# Replacements in a minibinder against peptide deformylase

The target was peptide deformylase: MAYREIRKDGDDVLRKKSRPVDVIDNKIFTLLDDMADTMYKADGVGLAAPQVGILKRVVVIDVGNGLFEMINPVILEQSGQQDGIEGCLSIPGTSGDVVRPMHVKAKYTDRNGETVIIEAEELFARAICHELDHLDGILYKDKAHKMYTPKEIEEMQK

The starting binder was: SAEKRLLEKMLIAEVNAAIAEGFTPQELAHLMNAFGRRKIAEGFDEATTRKVVIETDSLLLKF

Modelled complex:
Amino acid sequence: MAYREIRKDGDDVLRKKSRPVDVIDNKIFTLLDDMADTMYKADGVGLAAPQVGILKRVVVIDVGNGLFEMINPVILEQSGQQDGIEGCLSIPGTSGDVVRPMHVKAKYTDRNGETVIIEAEELFARAICHELDHLDGILYKDKAHKMYTPKEIEEMQK
Amino acid sequence: SAEKRLLEKMLIAEVNAAIAEGFTPQELAHLMNAFGRRKIAEGFDEATTRKVVIETDSLLLKF
Repeated sequence: MAYREIRKDGDDVLRKKSRPVDVIDNKIFTLLDDMADTMYKADGVGLAAPQVGILKRVVVIDVGNGLFEMINPVILEQSGQQDGIEGCLSIPGTSGDVVRPMHVKAKYTDRNGETVIIEAEELFARAICHELDHLDGILYKDKAHKMYTPKEIEEMQK
Repeated sequence: SAEKRLLEKMLIAEVNAAIAEGFTPQELAHLMNAFGRRKIAEGFDEATTRKVVIETDSLLLKF
């Protein structure tokens, strides 16, 4: 239960591939707890382990539907499209328009070692795609078809 | 469209008020979804309303 430093764009760790978790142990439980605490403290709705400097395939997500702790997550199926704005805790001050699937079927292992399959849509589907990209060293700006300045973001809120 | 702009203004006003009250991002996501359901029930165009919510809820969120 500690906050971890969120690595920022330009840090090489964000571009590396994360490795699968082979053993779910106390280090993974601590990582999950710390990632959730870090995400909430930073007012985020998702966080991937490389963003805290740990190259393991672990993400946490809460888009208002409860905390999801995903170990070794994969997308099994995806369909549809949504075009919408994304921001990232590792790229403060900017946002960009990214096309994502509207629907995602994902599989992951939870902290108890149990396999979970979920179906997500809309905001949750977007969050899953965003976080899983981090595990492969992919940032949303790589996929954005338009990037917004801080001034443009501010004007959208008025 | 005029309907889209009206929905955007109404939603942003509710969001700004909620931010001022200290809502978490999770609470904001709930508020924006409830706004969408309410406006559809009031007779606003469903496709337009869903689009406004999708565009707005991700604007203020950090993934």

Every structure and outcome here was predicted by computer, with nothing measured in the lab.

## Trial 1: L59Y

The L59Y variant was predicted to lose affinity relative to the template, meaning the best design so far, here the starting binder. In helix 3, L59 had packed against target M156. The variant could not be placed confidently on the target, so a poor fit for the larger, more polar tyrosine is only an inference.

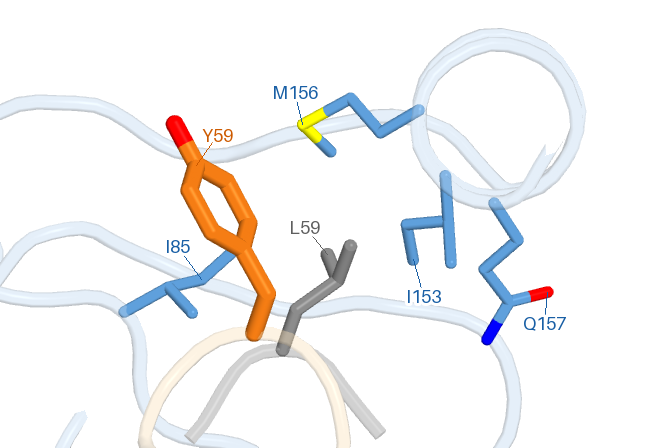
L59Y beside target I85, I153, M156 and Q157, with the old side chain gray, the new one orange and target residues blue. In every panel, a dashed line is a polar contact in that particular model; only those that persist from model to model count as bonds in the text.

## Trial 2: Q26W

The Q26W variant performed far worse than the template in the prediction. From helix 2, Q26 had rested against target Y40, D62 and G64 and hydrogen-bonded to the target backbone at G44 and D62. No reliable complex emerged. A glutamine amide both donates and accepts hydrogen bonds, a role that tryptophan's bulky ring probably could not fill.

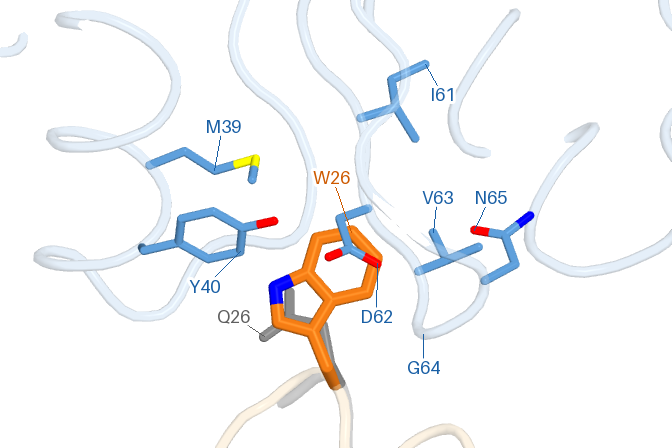
Q26W laid onto the template's pose, near target Y40, D62 and G64.

## Trial 3: I12V

With I12V applied, contact with the target was expected to weaken. I12, in helix 1, had leaned on target Q157. Valine is one carbon smaller and may have fallen short of that partner, although the variant's position was too uncertain to tell.

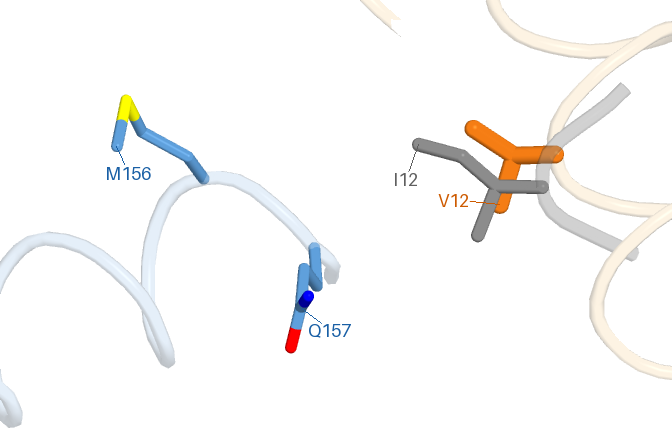
I12V with target M156 and Q157.

## Trial 4: A29E+E55R

Together, A29E+E55R disfavored predicted binding. In helix 2, A29 had just grazed target V63 and L123, while E55 in helix 3 had no consistent partner. A charge beside two hydrophobic residues could be costly, but the variant lacked a dependable placement, and neither replacement was tried alone.

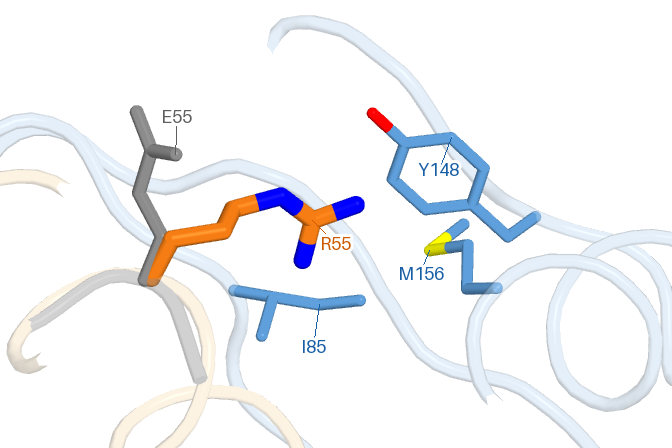
E55R laid onto the template's pose, with target I85, Y148 and M156.

## Trial 5: Q26R

Under Q26R, modelled binding was far worse, and the binder's position became uncertain. Arginine is a good hydrogen-bond donor, but it is longer than glutamine and charged. Taken with Q26W, this suggested that the target backbone at G44 and D62 called for a particular reach and geometry.

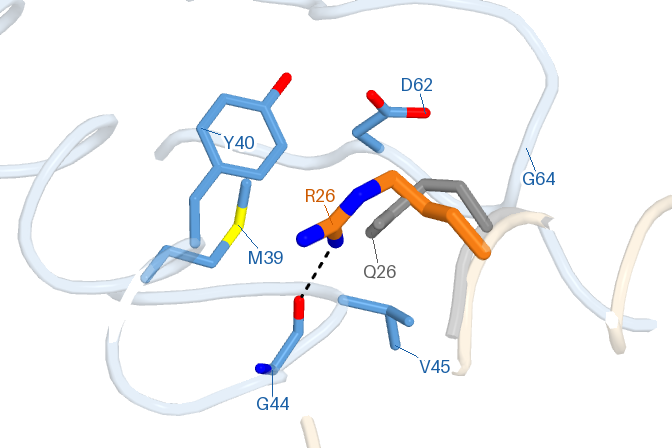
Q26R among target Y40, G44, D62 and G64.

## Trial 6: S58Q

In this binder, S58Q sharply reduced predicted binding. S58, in helix 3, had sat against target I85 and hydrogen-bonded to its backbone. Such a bond from a short side chain implies a close approach, perhaps too close for glutamine, though there was no trustworthy complex to inspect.

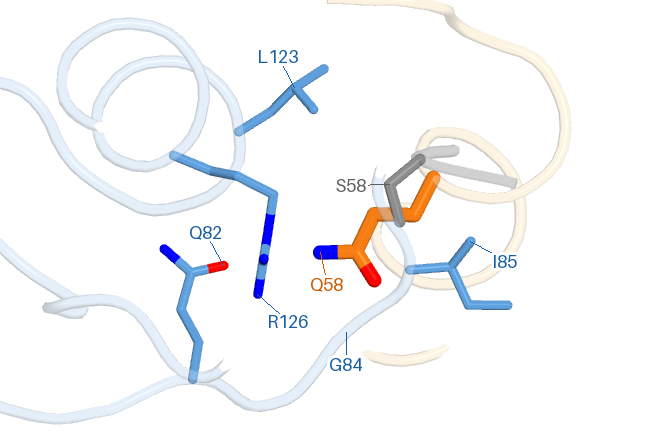
S58Q near target G84, I85, L123 and R126.

## Trial 7: F44Y+D57Q

The F44Y+D57Q variant was predicted to gain a great deal of affinity and became the template. Binder position 44, in a loop, made no lasting target contact with either ring. In helix 3, Q57 lay against target L123 just as D57 had. Removing a charge beside a leucine may have helped, but these contacts did not explain the gain, and neither replacement could be credited alone.

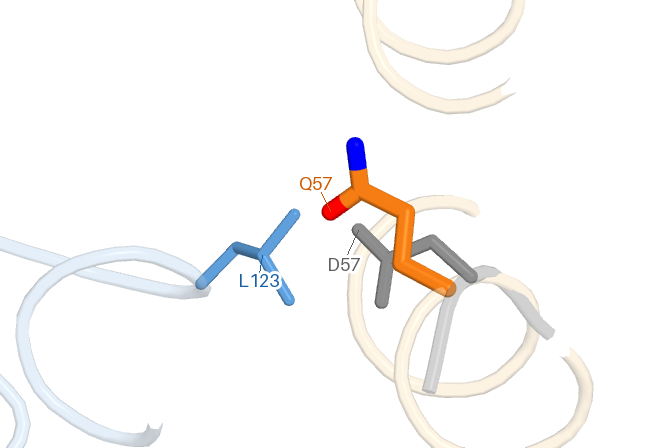
D57Q beside target L123.

## Trial 8: P25K+K62W

The P25K+K62W variant fared far worse than the new template in the calculation. In helix 2, K25 kept proline's contact with target D43 and added a hydrogen bond from its own backbone. In the binder's tail, W62 retained the backbone pairing with target V45 but lay against target G87, where lysine had touched target L89.

Nearby, S58 lost its bond to target R126, L61 left target L123, and F63 exchanged a backbone bond to target H130 for one to target L89. The tail appeared to have shifted, though either replacement could have caused the decline.

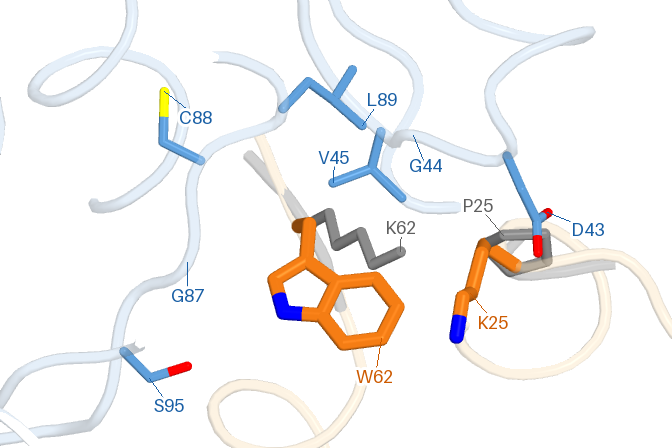
P25K+K62W with target D43, V45, G87 and L89.

## Trial 9: L61H

Once L61H was applied, the modelled interaction weakened greatly. Like leucine, histidine at this tail position touched target V45 and L123, but its polar ring presumably suited those hydrophobic side chains poorly. S58 traded its packing on target I85 and its bond to target R126 for a bond to the I85 backbone. The F63 backbone again switched from target H130 to L89.

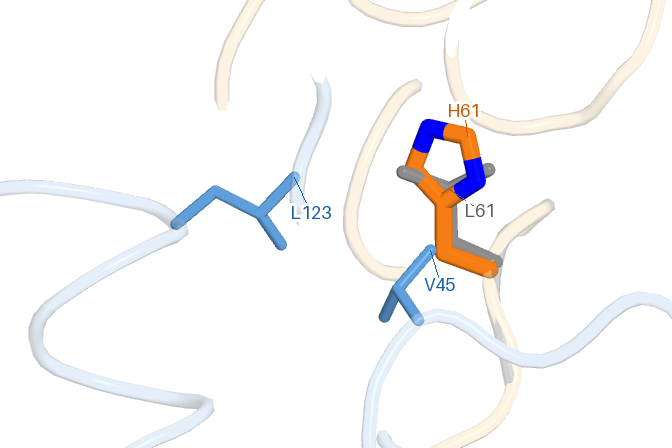
L61H with target V45 and L123.

## Trial 10: F63L

At the binder's last residue, F63L had a roughly neutral influence on predicted binding, and the template kept phenylalanine. Leucine preserved the backbone pairing with target G87 and the packing against target E86, R126, A127 and H130. It gave up target V45 and L123 and the hydrogen bond to H130, so a smaller hydrophobic group apparently sufficed.

S58 also lost its bond to target R126, and L61 its contact with target L123. Those same losses were therefore unlikely to explain trial 8 by themselves.

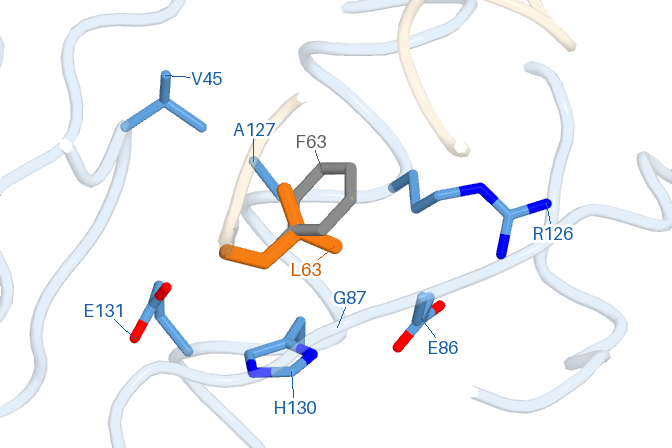
F63L among target V45, E86, G87, R126, A127 and H130.

## Trial 11: H30R

Under H30R, computed binding was better, and the replacement was carried forward. H30, in helix 2, had found no regular partner, whereas arginine lay against target G64 and hydrogen-bonded to its backbone. Its length probably bridged a gap that histidine could not. Meanwhile, S58 swapped packing on target I85 for a bond to that residue's backbone.

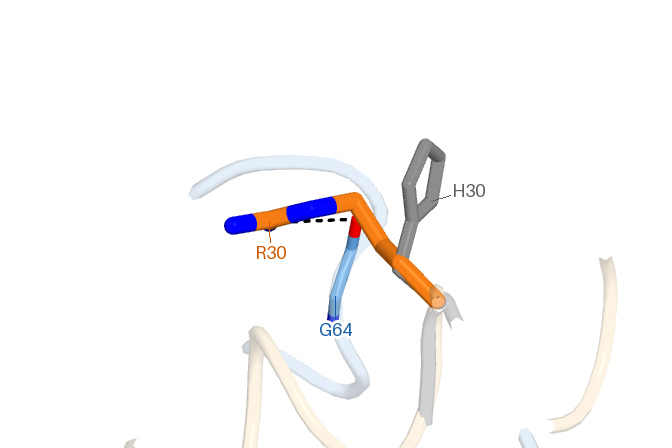
H30R beside target G64.

## Trial 12: Q26W

Tried on the updated template, Q26W again cut predicted binding severely and left no convincing complex. The added contact from R30 evidently could not make up for losing glutamine's fit against target Y40, G44, D62 and G64.

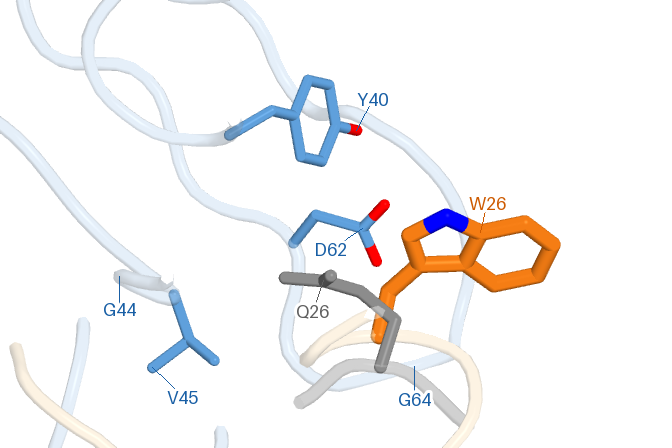
Q26W with target Y40, G44, D62 and G64.

## Trial 13: S58T

The S58T variant was expected to lose affinity. Threonine kept the bond to the backbone of target I85 and added packing there, but the bond to target R126 disappeared, as did binder L59's contact with I85. Since the R126 bond had been dispensable in trial 10, crowding seemed the likelier cause, a reading that also fitted S58Q.

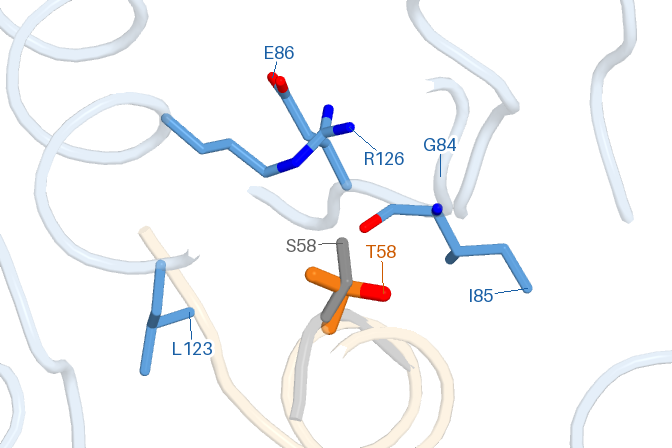
S58T near target I85, L123 and R126.

## Trial 14: R50N+Q57F

The R50N+Q57F variant was predicted to perform far worse than the template. In helix 3, R50 had formed a salt bridge with target E122, while the shorter, neutral asparagine held no stable contact. F57 still met target L123, and S58 regained packing on target I85. The missing charge pair was a plausible cause, but an effect of phenylalanine could not be excluded.

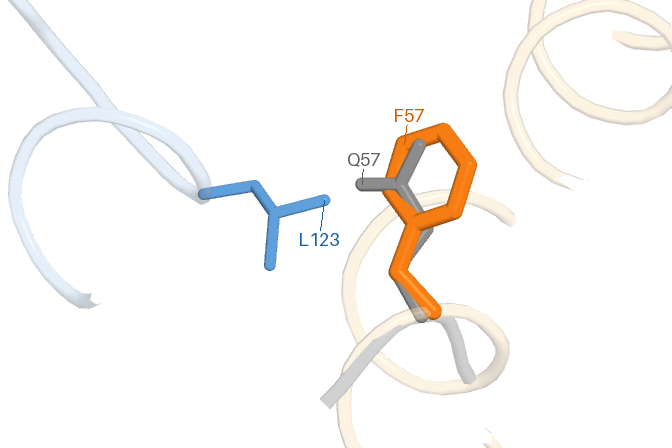
Q57F beside target L123.

## Trial 15: L60F

With L60F applied, the modelled interaction strengthened, and this variant became the template. Phenylalanine in helix 3 lay against target Q157, as leucine had. Around it, I12 gained contact with target K158 and S58 with target I85, while L59 left I85 and formed a bond from its backbone to Q157. The broad ring may have seated the target's C-terminal end more snugly.

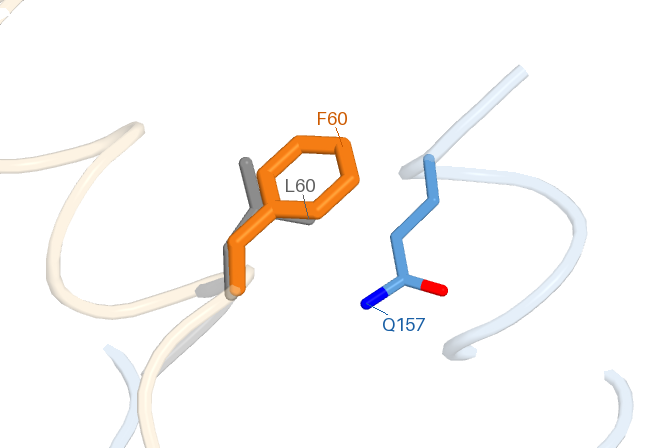
L60F beside target Q157.

## Trial 16: F60Q

At the same position, F60Q disfavored predicted binding. Glutamine only brushed target Q157, and both the I12 contact with target K158 and the L59 backbone bond to Q157 vanished. This reversal supported the idea that a large nonpolar side chain here steadied its neighbors' contacts.

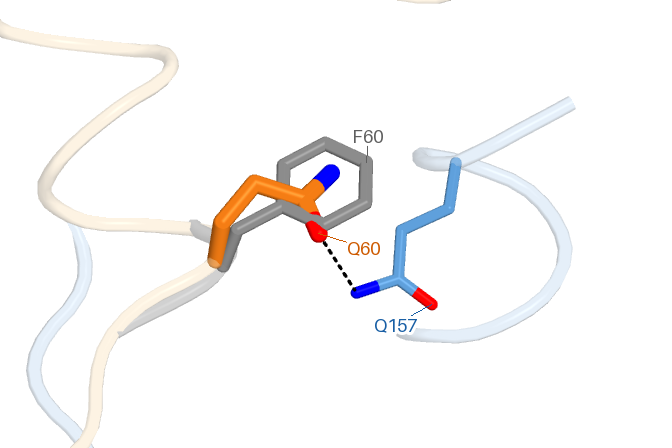
F60Q beside target Q157.

## Trial 17: R50P+L59S

Under R50P+L59S, computed binding was far worse, with no dependable arrangement of the two chains. Proline could not replace the salt bridge to target E122, and it tends to disrupt helices. Serine offered little of the surface that L59 had laid against target I153, M156 and Q157. Either change, or both, could have been responsible.

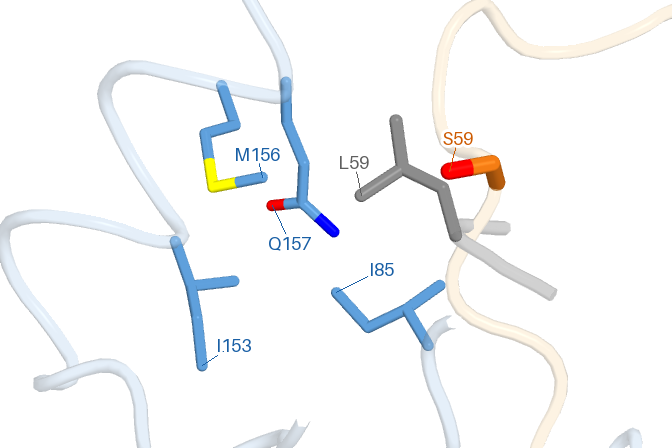
L59S with target I85, I153, M156 and Q157.

## The final design

The best design, predicted to bind far better than the start, carried H30R+F44Y+D57Q+L60F: SAEKRLLEKMLIAEVNAAIAEGFTPQELARLMNAFGRRKIAEGYDEATTRKVVIETQSLFLKF

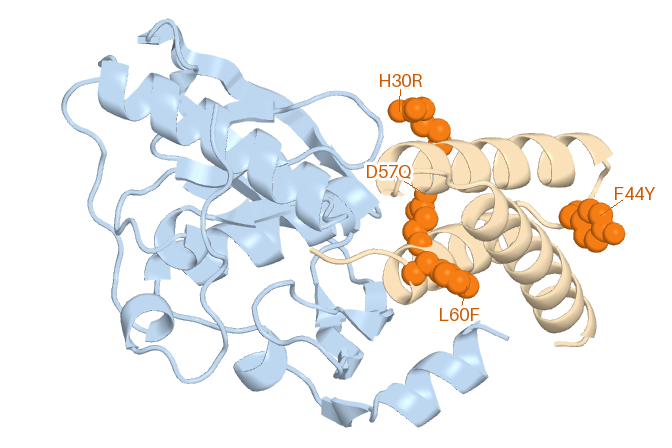
The whole final complex, with the target pale blue, the binder pale orange and side chains that differ from the start as orange spheres.

## What this target wants from a binder

On binder helix 2, the predictions favored polar side chains able to reach the target backbone: glutamine at 26 for G44 and D62, and arginine at 30 for G64. On helix 1, they preferred isoleucine to valine at 12.

On helix 3, they favored a small serine at 58 beside target I85, with leucine at 59 and phenylalanine at 60 against the target's C-terminal helix. Support for R50 opposite target E122, and for Q57 with Y44, came only from paired replacements.

In the tail, the preferred designs set a hydrophobic L61 against target V45 and L123, and paired the backbone of binder residues 62 and 63 with target V45 and G87. Phenylalanine and leucine served about equally at 63.

The predictions argued against tryptophan or arginine at binder position 26, larger residues at 58, tyrosine at 59, and polar replacements at 60 or 61. They also disfavored A29E+E55R, P25K+K62W and both pairs that removed R50.